# Editing a minibinder against a PilZ domain-containing protein

The target is a PilZ domain-containing protein from Myxococcia, possibly just one domain of it.

Target sequence: MQDIRSRKRQRRRYRVTVGPASWFTTDVCSGGFGTELMRVLPVRTVVEGSIHVKGTEVPFAGKVAWARPGEWRLNLRGRMGVHFTRIAPELAQLLDAGGDMSRAV

Starting minibinder, 71 residues: SPPDFARMSNAEIERLFEELMRGGGEAEMRRFIDQLARYQESIADAEDPDLERMFEHGDRLVDRYNFLLAQ

Predicted starting complex, target first:
């Protein structure tokens, strides 16, 4: 795994709006996204909201696929992954570009 | 007018956040979060460890607000 490329982490940082809450992704693809939260949601929780990509707000639906609670005493936020159950095809294509915006098709 | 995040320390950003928590409405806090997120997007391509620390600090502030909303 090539982890020296901070490009993917920075380019995959999108704002997600769920009700009044704002989350920031750590990684995304057409299948879903990962995020870090103070209080993660239980697995299978339905999530509906919007993801902000290049100034455009795109709605999605998903479910929490996995969750790893944090450790408050160690100042460690929890982590969780959400898999998409409904997402516009245009967003899926953009997310599969991995944030590097390759045009080579 | 948007805050000048480029010239603010983490402590200054936190102080503004605290002021909004105490006296701002939900709309003002959402605008602040949006403005902070847009600023972070504008500088995200820089490979600078200080920027990653700023992003993490901002994420923790927003997450604290999210947690209080659930109360």

The target's site combines strand residues, including Arg15, Ser22 and Phe24, with loop residues such as Arg13, Pro20, Met38 and Arg77. The starting binder meets it with helices 2 and 3.

All structures and effects here come from computation, not experiment. Each round edits the parent, meaning the best design so far, and edits carry forward only where stated. Residues belong to the binder unless marked as the target's.

## Round 1: p.Arg60Val

Could p.Arg60Val weaken the interaction? Yes, it is predicted to weaken it greatly. On helix 3, Arg60 hydrogen-bonds to the backbone and side chain of target Asn75, despite lying against the similarly charged target Arg77. Valine's side chain cannot form these bonds, which may explain why the variant has no reliable placement.

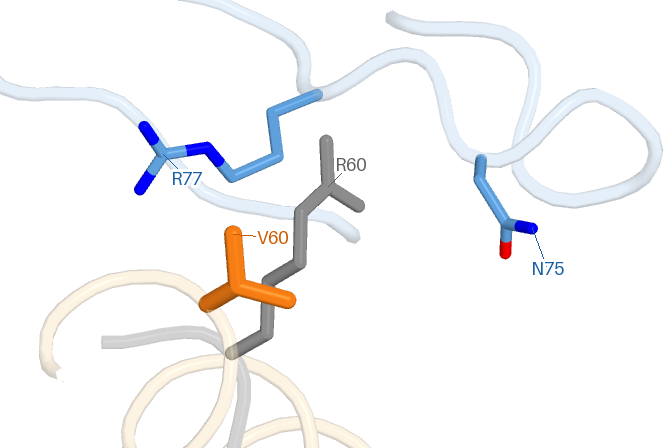
The p.Arg60Val edit, old side chain gray and new orange, with target Asn75 and Arg77 in blue. In every panel, a dashed line is a polar contact in that particular model; only those that persist from model to model count as bonds in the text.

## Round 2: p.Ile33Leu

Would p.Ile33Leu be a gain or a loss for binding? A predicted loss. Ile33, on helix 2, only grazes target Arg15 and Ser22, yet with leucine the binding arrangement becomes uncertain. Isoleucine's shape may matter, though such light contacts do not show how.

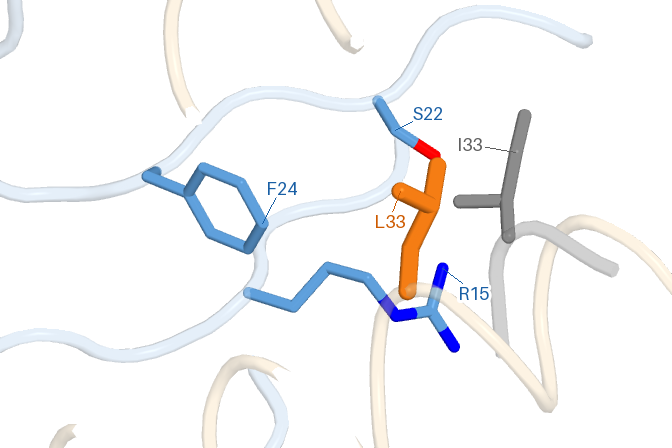
The p.Ile33Leu edit with target Arg15, Ser22 and Phe24.

## Round 3: p.Ile33Glu

Were the binder to carry p.Ile33Glu, how would it fare? Far worse than the parent, by prediction. No dependable complex emerges. Glutamate could in principle pair with target Arg15, but this position may need a hydrophobic side chain of a particular shape.

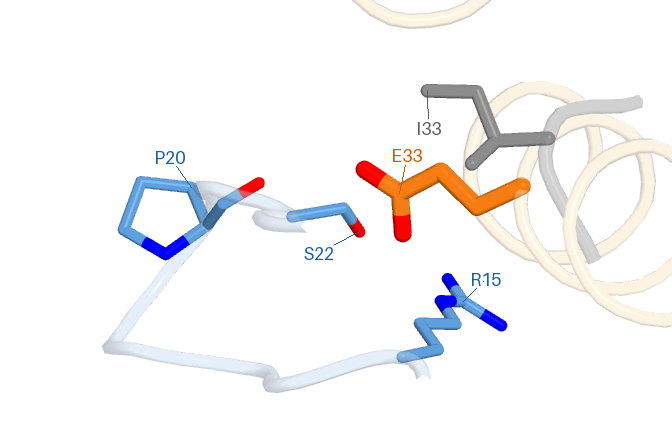
The p.Ile33Glu variant overlaid on the parent's pose, with target Arg15, Pro20 and Ser22.

## Round 4: p.Arg60Leu

Should p.Arg60Leu be avoided? Yes, predicted binding drops sharply. Leucine is longer than valine but equally unable to replace arginine's hydrogen bonds to target Asn75. The binder's placement is again uncertain, suggesting that nonpolar bulk is no substitute.

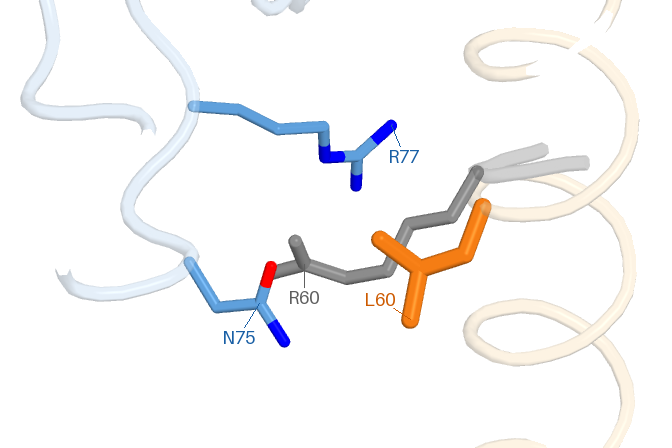
The p.Arg60Leu edit with target Asn75 and Arg77.

## Round 5: p.Asp45Leu

Could p.Asp45Leu weaken the interaction? Yes, a large weakening is expected. Asp45 sits in a loop without lasting target contact, yet the variant cannot be placed reliably. Contacts do not explain this; aspartate may support the loop's shape.

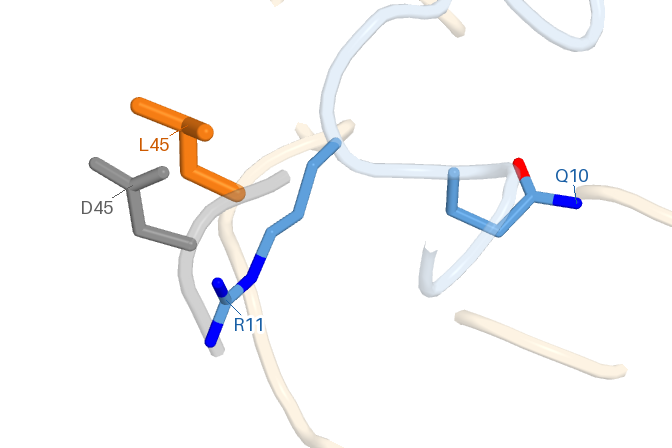
The p.Asp45Leu edit with target Gln10 and Arg11.

## Round 6: p.Val62Ala

Would p.Val62Ala be a gain or a loss? A predicted gain. On helix 3, valine rests against target Ser22 and Phe24, whereas alanine keeps only the latter contact. Asp34 also gains packing against target Arg15. A smaller side chain may let the helices settle more comfortably. The edit carries forward.

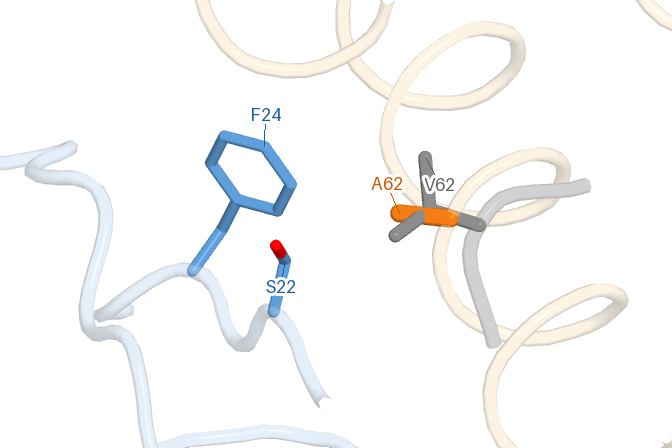
The p.Val62Ala edit with target Ser22 and Phe24.

## Round 7: p.Glu41Asn, p.Phe55Ile, p.Phe67Trp

With p.Glu41Asn, p.Phe55Ile and p.Phe67Trp, how would the binder fare? It is modelled as far worse than the parent. Position 41, on helix 2, loses a faint contact with target Lys54. On helix 3, position 55 still meets target Arg13, while 67 moves from target Met38 to Arg39. Gln40 gains packing against target Arg13, and Asp34 loses it against target Arg15. No single edit can be blamed.

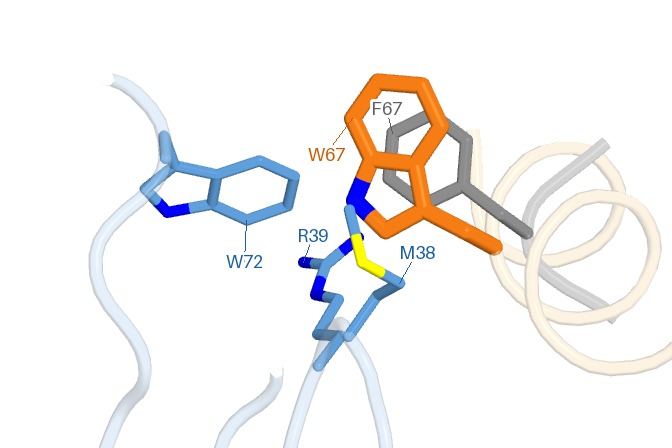
The p.Phe67Trp edit with target Met38, Arg39 and Trp72.

## Round 8: p.Ala37Asp, p.Asp63Gln, p.Ala70Tyr

Should the combination of p.Ala37Asp, p.Asp63Gln and p.Ala70Tyr be avoided? Yes, computed binding falls steeply. The binder adopts a different pose, with position 37 on helix 2 leaving target Phe24 for salt bridges with target Arg68 and Arg79. On helix 3, position 63 loses target Leu37, Met38 and Arg77, and 70 brushes target Val40 instead of Arg39. The new charge pairs apparently cannot replace the original fit.

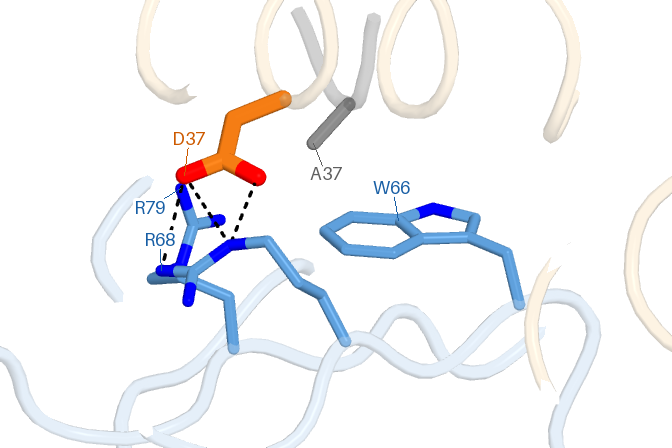
The p.Ala37Asp edit with target Trp66, Arg68 and Arg79, the parent overlaid on the new pose.

## Round 9: p.Glu56Asp, p.Asn66Trp

Could p.Glu56Asp with p.Asn66Trp weaken the interaction? Yes, severely, according to the prediction. In the parent's helix 3, Glu56 forms a salt bridge with target Arg77, and Asn66 hydrogen-bonds to the backbone of target Ser22. The variant has no trustworthy pose; the shorter acid, the bulky ring or both could be responsible.

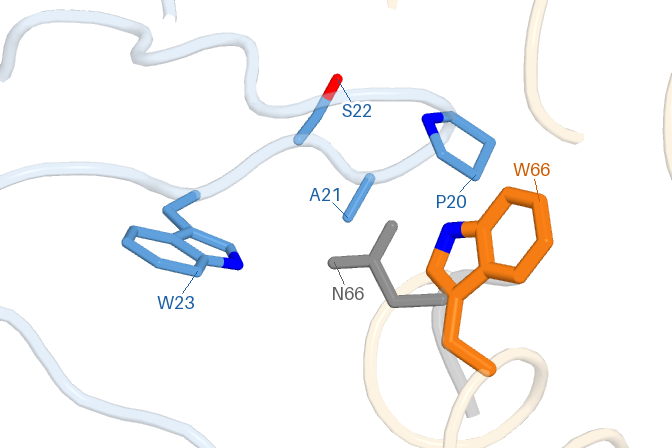
The p.Asn66Trp edit with target Pro20, Ala21, Ser22 and Trp23.

## Round 10: p.Glu26Lys, p.Ile33Arg, p.Arg60Tyr

Would p.Glu26Lys, p.Ile33Arg and p.Arg60Tyr bring a gain or a loss? A large predicted loss. In the parent, Glu26 on helix 2 skims target Pro20, Ile33 lies against target Phe24, and Arg60 bonds to target Asn75. The variant's position is unresolved. Extra positive charge on helix 2 may suit this arginine-rich site poorly, but replacing Arg60 could also contribute.

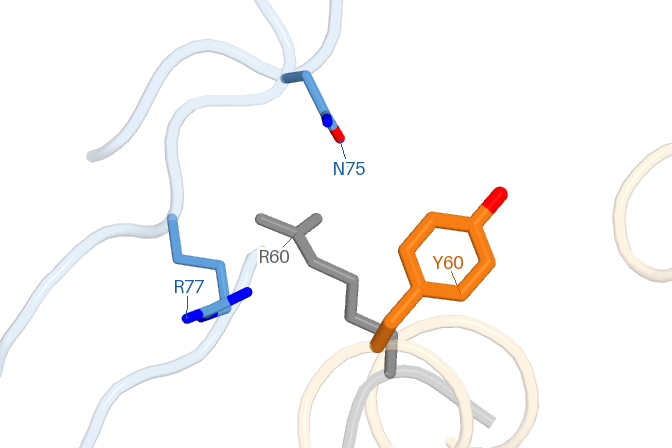
The p.Arg60Tyr edit with target Asn75 and Arg77.

## Round 11: p.Phe55Tyr, p.Gly58Leu

Were the binder to carry p.Phe55Tyr and p.Gly58Leu, how would it fare? Far better than the parent, by prediction. Tyr55 keeps phenylalanine's contact with target Arg13 and adds target Phe24. Leu58, like glycine before it, makes no consistent contact, but may stabilize helix 3.

The pose shifts: Gln40 and Glu41 replace Ala37 against target Phe24, and Ala44's backbone replaces Gln40 in hydrogen-bonding to target Arg13. Neither edit can be credited alone, and both carry forward.

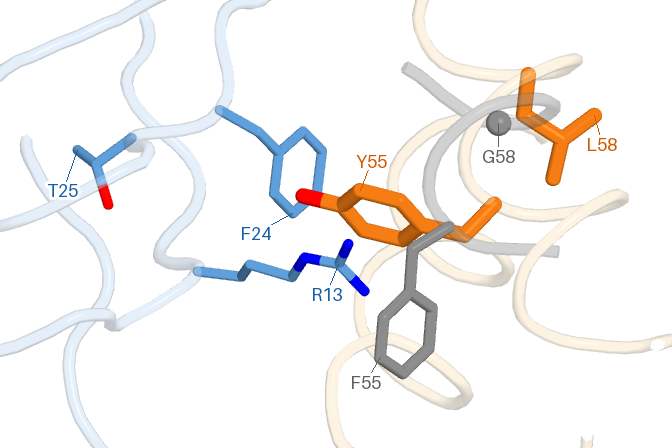
The p.Phe55Tyr and p.Gly58Leu edits with target Arg13, Phe24 and Thr25.

## Round 12: p.Glu41Asn, p.Arg60Tyr

Should p.Glu41Asn with p.Arg60Tyr be avoided? Yes, binding is expected to drop greatly. In a shifted pose, position 41 trades target Phe24 for target Arg12 and Arg13. Tyr60 lies against target Met38, Asn75 and Arg77, keeping a hydrogen bond to that asparagine's side chain but not its backbone. The new contacts seem not to offset those lost.

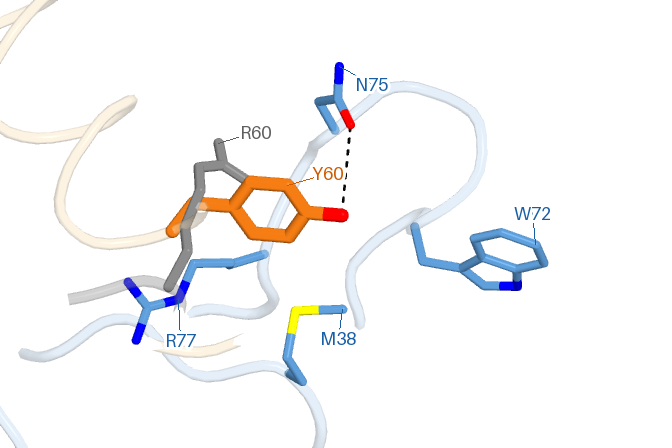
The p.Arg60Tyr edit with target Met38, Trp72, Asn75 and Arg77.

## Round 13: p.Glu14Arg

Could p.Glu14Arg weaken the interaction? Yes, the computed loss is large. Neither residue at this helix 1 position steadily touches the target. Even so, Leu58 and Asp59 replace Gln40 and Glu41 against target Phe24, and Ala44 loses its bond to target Arg13. Long-range repulsion from the positively charged target is one possible cause.

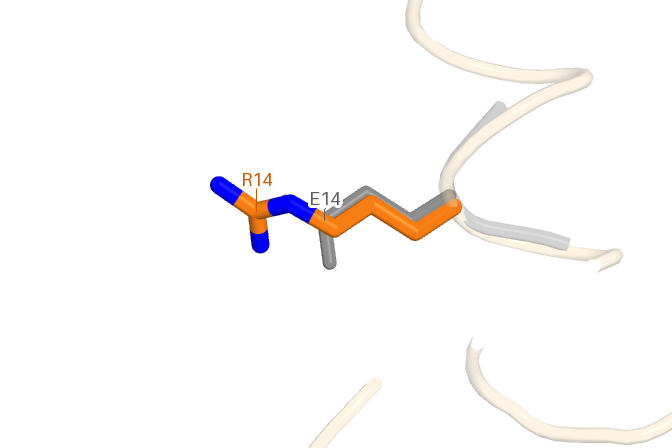
The p.Glu14Arg edit, the parent overlaid on the new pose, with no target residue near enough to draw.

## Round 14: p.Tyr65Lys

Would p.Tyr65Lys be a gain or a loss? A heavy predicted loss. Tyr65, on helix 3, only brushes target Pro20, but lysine leaves no convincing complex. Aromatic rings often sit well against proline, so losing the ring may matter, as may adding positive charge.

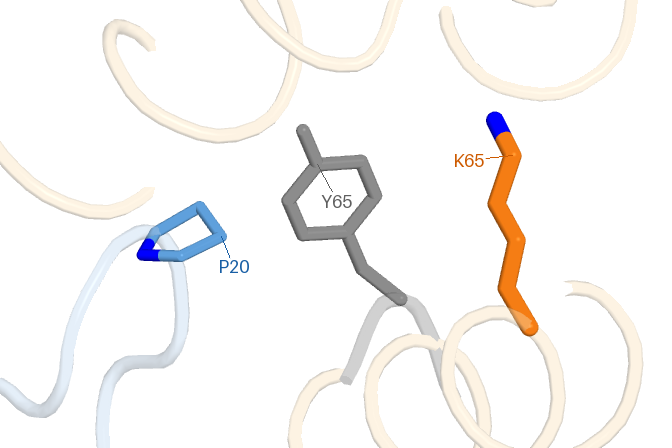
The p.Tyr65Lys variant overlaid on the parent's pose, with target Pro20.

## Round 15: p.Arg30Asp

How would a binder carrying p.Arg30Asp fare? It is expected to do far worse than the parent. Arg30, on helix 2, leans on target Pro20; with aspartate, the binder's placement is uncertain. The short acid may lack the necessary reach, so negative charge is not automatically helpful.

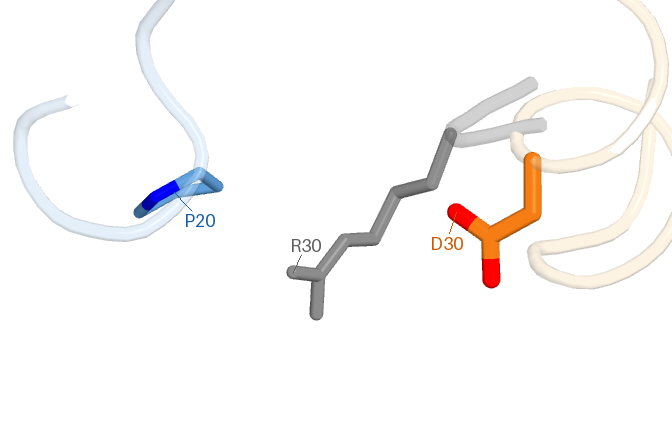
The p.Arg30Asp variant overlaid on the parent's pose, with target Pro20.

## Round 16: p.Gln40Ala, p.Asp50Ala, p.Met54Ile

Should the combination of p.Gln40Ala, p.Asp50Ala and p.Met54Ile be avoided? No, it improves predicted binding. As the pose shifts, position 40 on helix 2 leaves target Phe24, and the backbones of Ala40 and Ile43 hydrogen-bond to target Arg11. Ile33 and Ala37 now meet target Phe24. Positions 50 and 54, on helix 3, have no lasting target contact before or after. The smaller residue at 40 may permit this fit, but its effect is not isolated. All three edits carry forward.

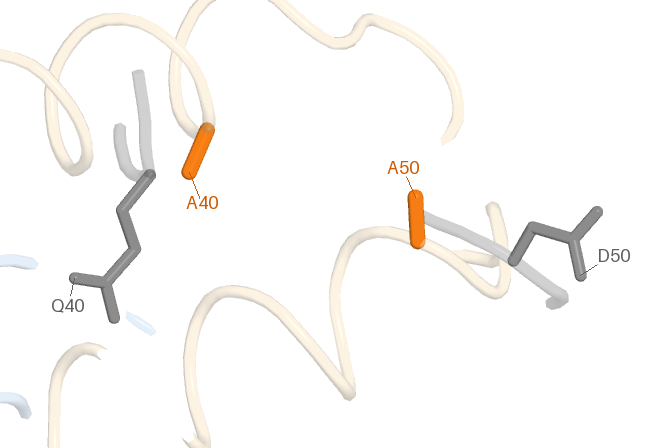
The p.Gln40Ala and p.Asp50Ala edits, the parent overlaid on the new pose, with no target residue near enough to draw.

## Round 17: p.Glu41Lys, p.Leu58Phe, p.Asp63Thr

Could p.Glu41Lys, p.Leu58Phe and p.Asp63Thr weaken the interaction? Yes, they are predicted to weaken it greatly. In the parent, Glu41 grazes target residues including Arg11 and Arg15, Leu58 rests on target Phe24, and Asp63 forms a salt bridge with target Arg77. No reliable arrangement remains, perhaps through repulsion, crowding or loss of that bridge.

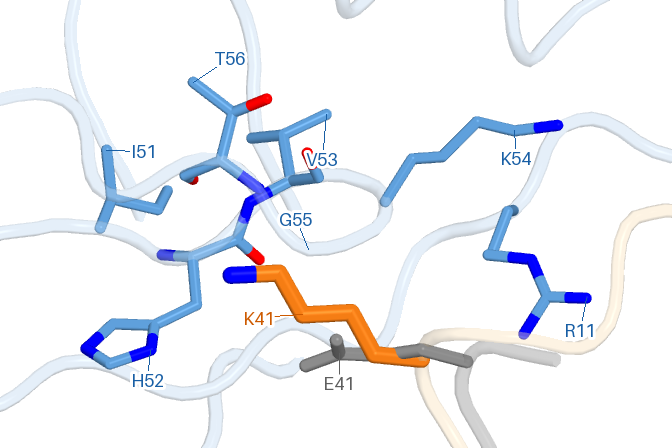
The p.Glu41Lys edit overlaid on the parent's pose, with target residues including Arg11, His52 and Gly55.

## Round 18: p.Leu58Met

Would p.Leu58Met be a gain or a loss? A computed loss. Both side chains touch target Phe24, but the backbone bonds of Ala40 and Ile43 move from target Arg11 to Arg12, and Ala46 loses target Arg11. The less flexible leucine may hold the alignment better.

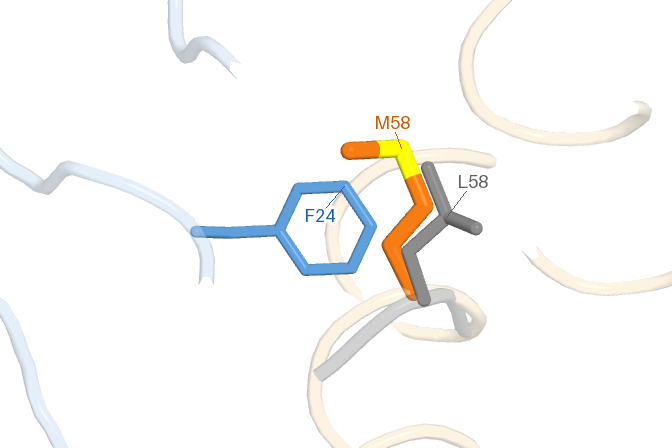
The p.Leu58Met edit with target Phe24.

## Round 19: p.Ile43Lys, p.Asp59Asn

Were the binder to carry p.Ile43Lys and p.Asp59Asn, how would it fare? Far worse than the parent, by prediction. Loop position 43 lets go of target Arg11, as do Ala40 and Ala46, and Glu47 loses its bond to target Arg9. On helix 3, neutral Asn59 still touches target Arg77 but lacks aspartate's salt bridges to target Arg13 and Arg77. A new bridge from Glu52 to target Arg13 apparently cannot compensate.

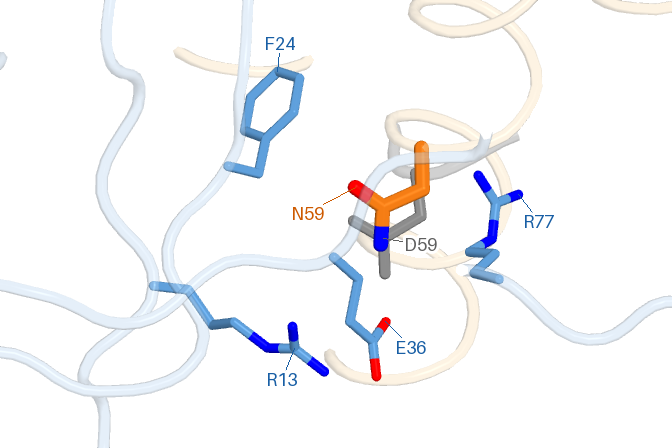
The p.Asp59Asn edit with target Arg13, Phe24, Glu36 and Arg77.

## The resulting design

The best design comes from round 16 and carries p.Gln40Ala, p.Asp50Ala, p.Met54Ile, p.Phe55Tyr, p.Gly58Leu and p.Val62Ala. It is predicted to bind far better than the start, with a confidently modelled interface.

Final sequence: SPPDFARMSNAEIERLFEELMRGGGEAEMRRFIDQLARYAESIADAEDPALERIYEHLDRLADRYNFLLAQ

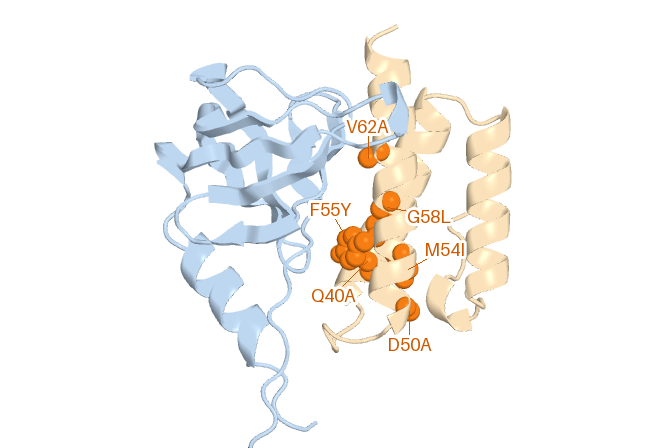
The final complex, target pale blue and binder pale orange, with side chains that differ from the start as orange spheres.

## What this target wants

The predictions favor a largely nonpolar cradle around target Phe24, made of Ile33, Tyr55 and Leu58 with small alanines at 37 and 62. Around it, they favor acids facing arginines: Asp34 with target Arg15, Asp59 with target Arg13 and Arg77, and Asp63 with target Arg77.

Hydrogen bonds complete the modelled fit. The backbones of Ala40 and Ile43 hold target Arg11, while Glu47, Tyr55, Tyr65 and Asn66 reach the target backbone at Arg9, Arg13, Pro20 and Ser22, respectively.

The predictions also favor keeping Arg30, Asp45 and Arg60, although none is a main contact in the final model. They argue against leucine or glutamate at 33, methionine at 58, and new lysines or arginines, which appear only in designs that fare far worse, though often alongside other edits.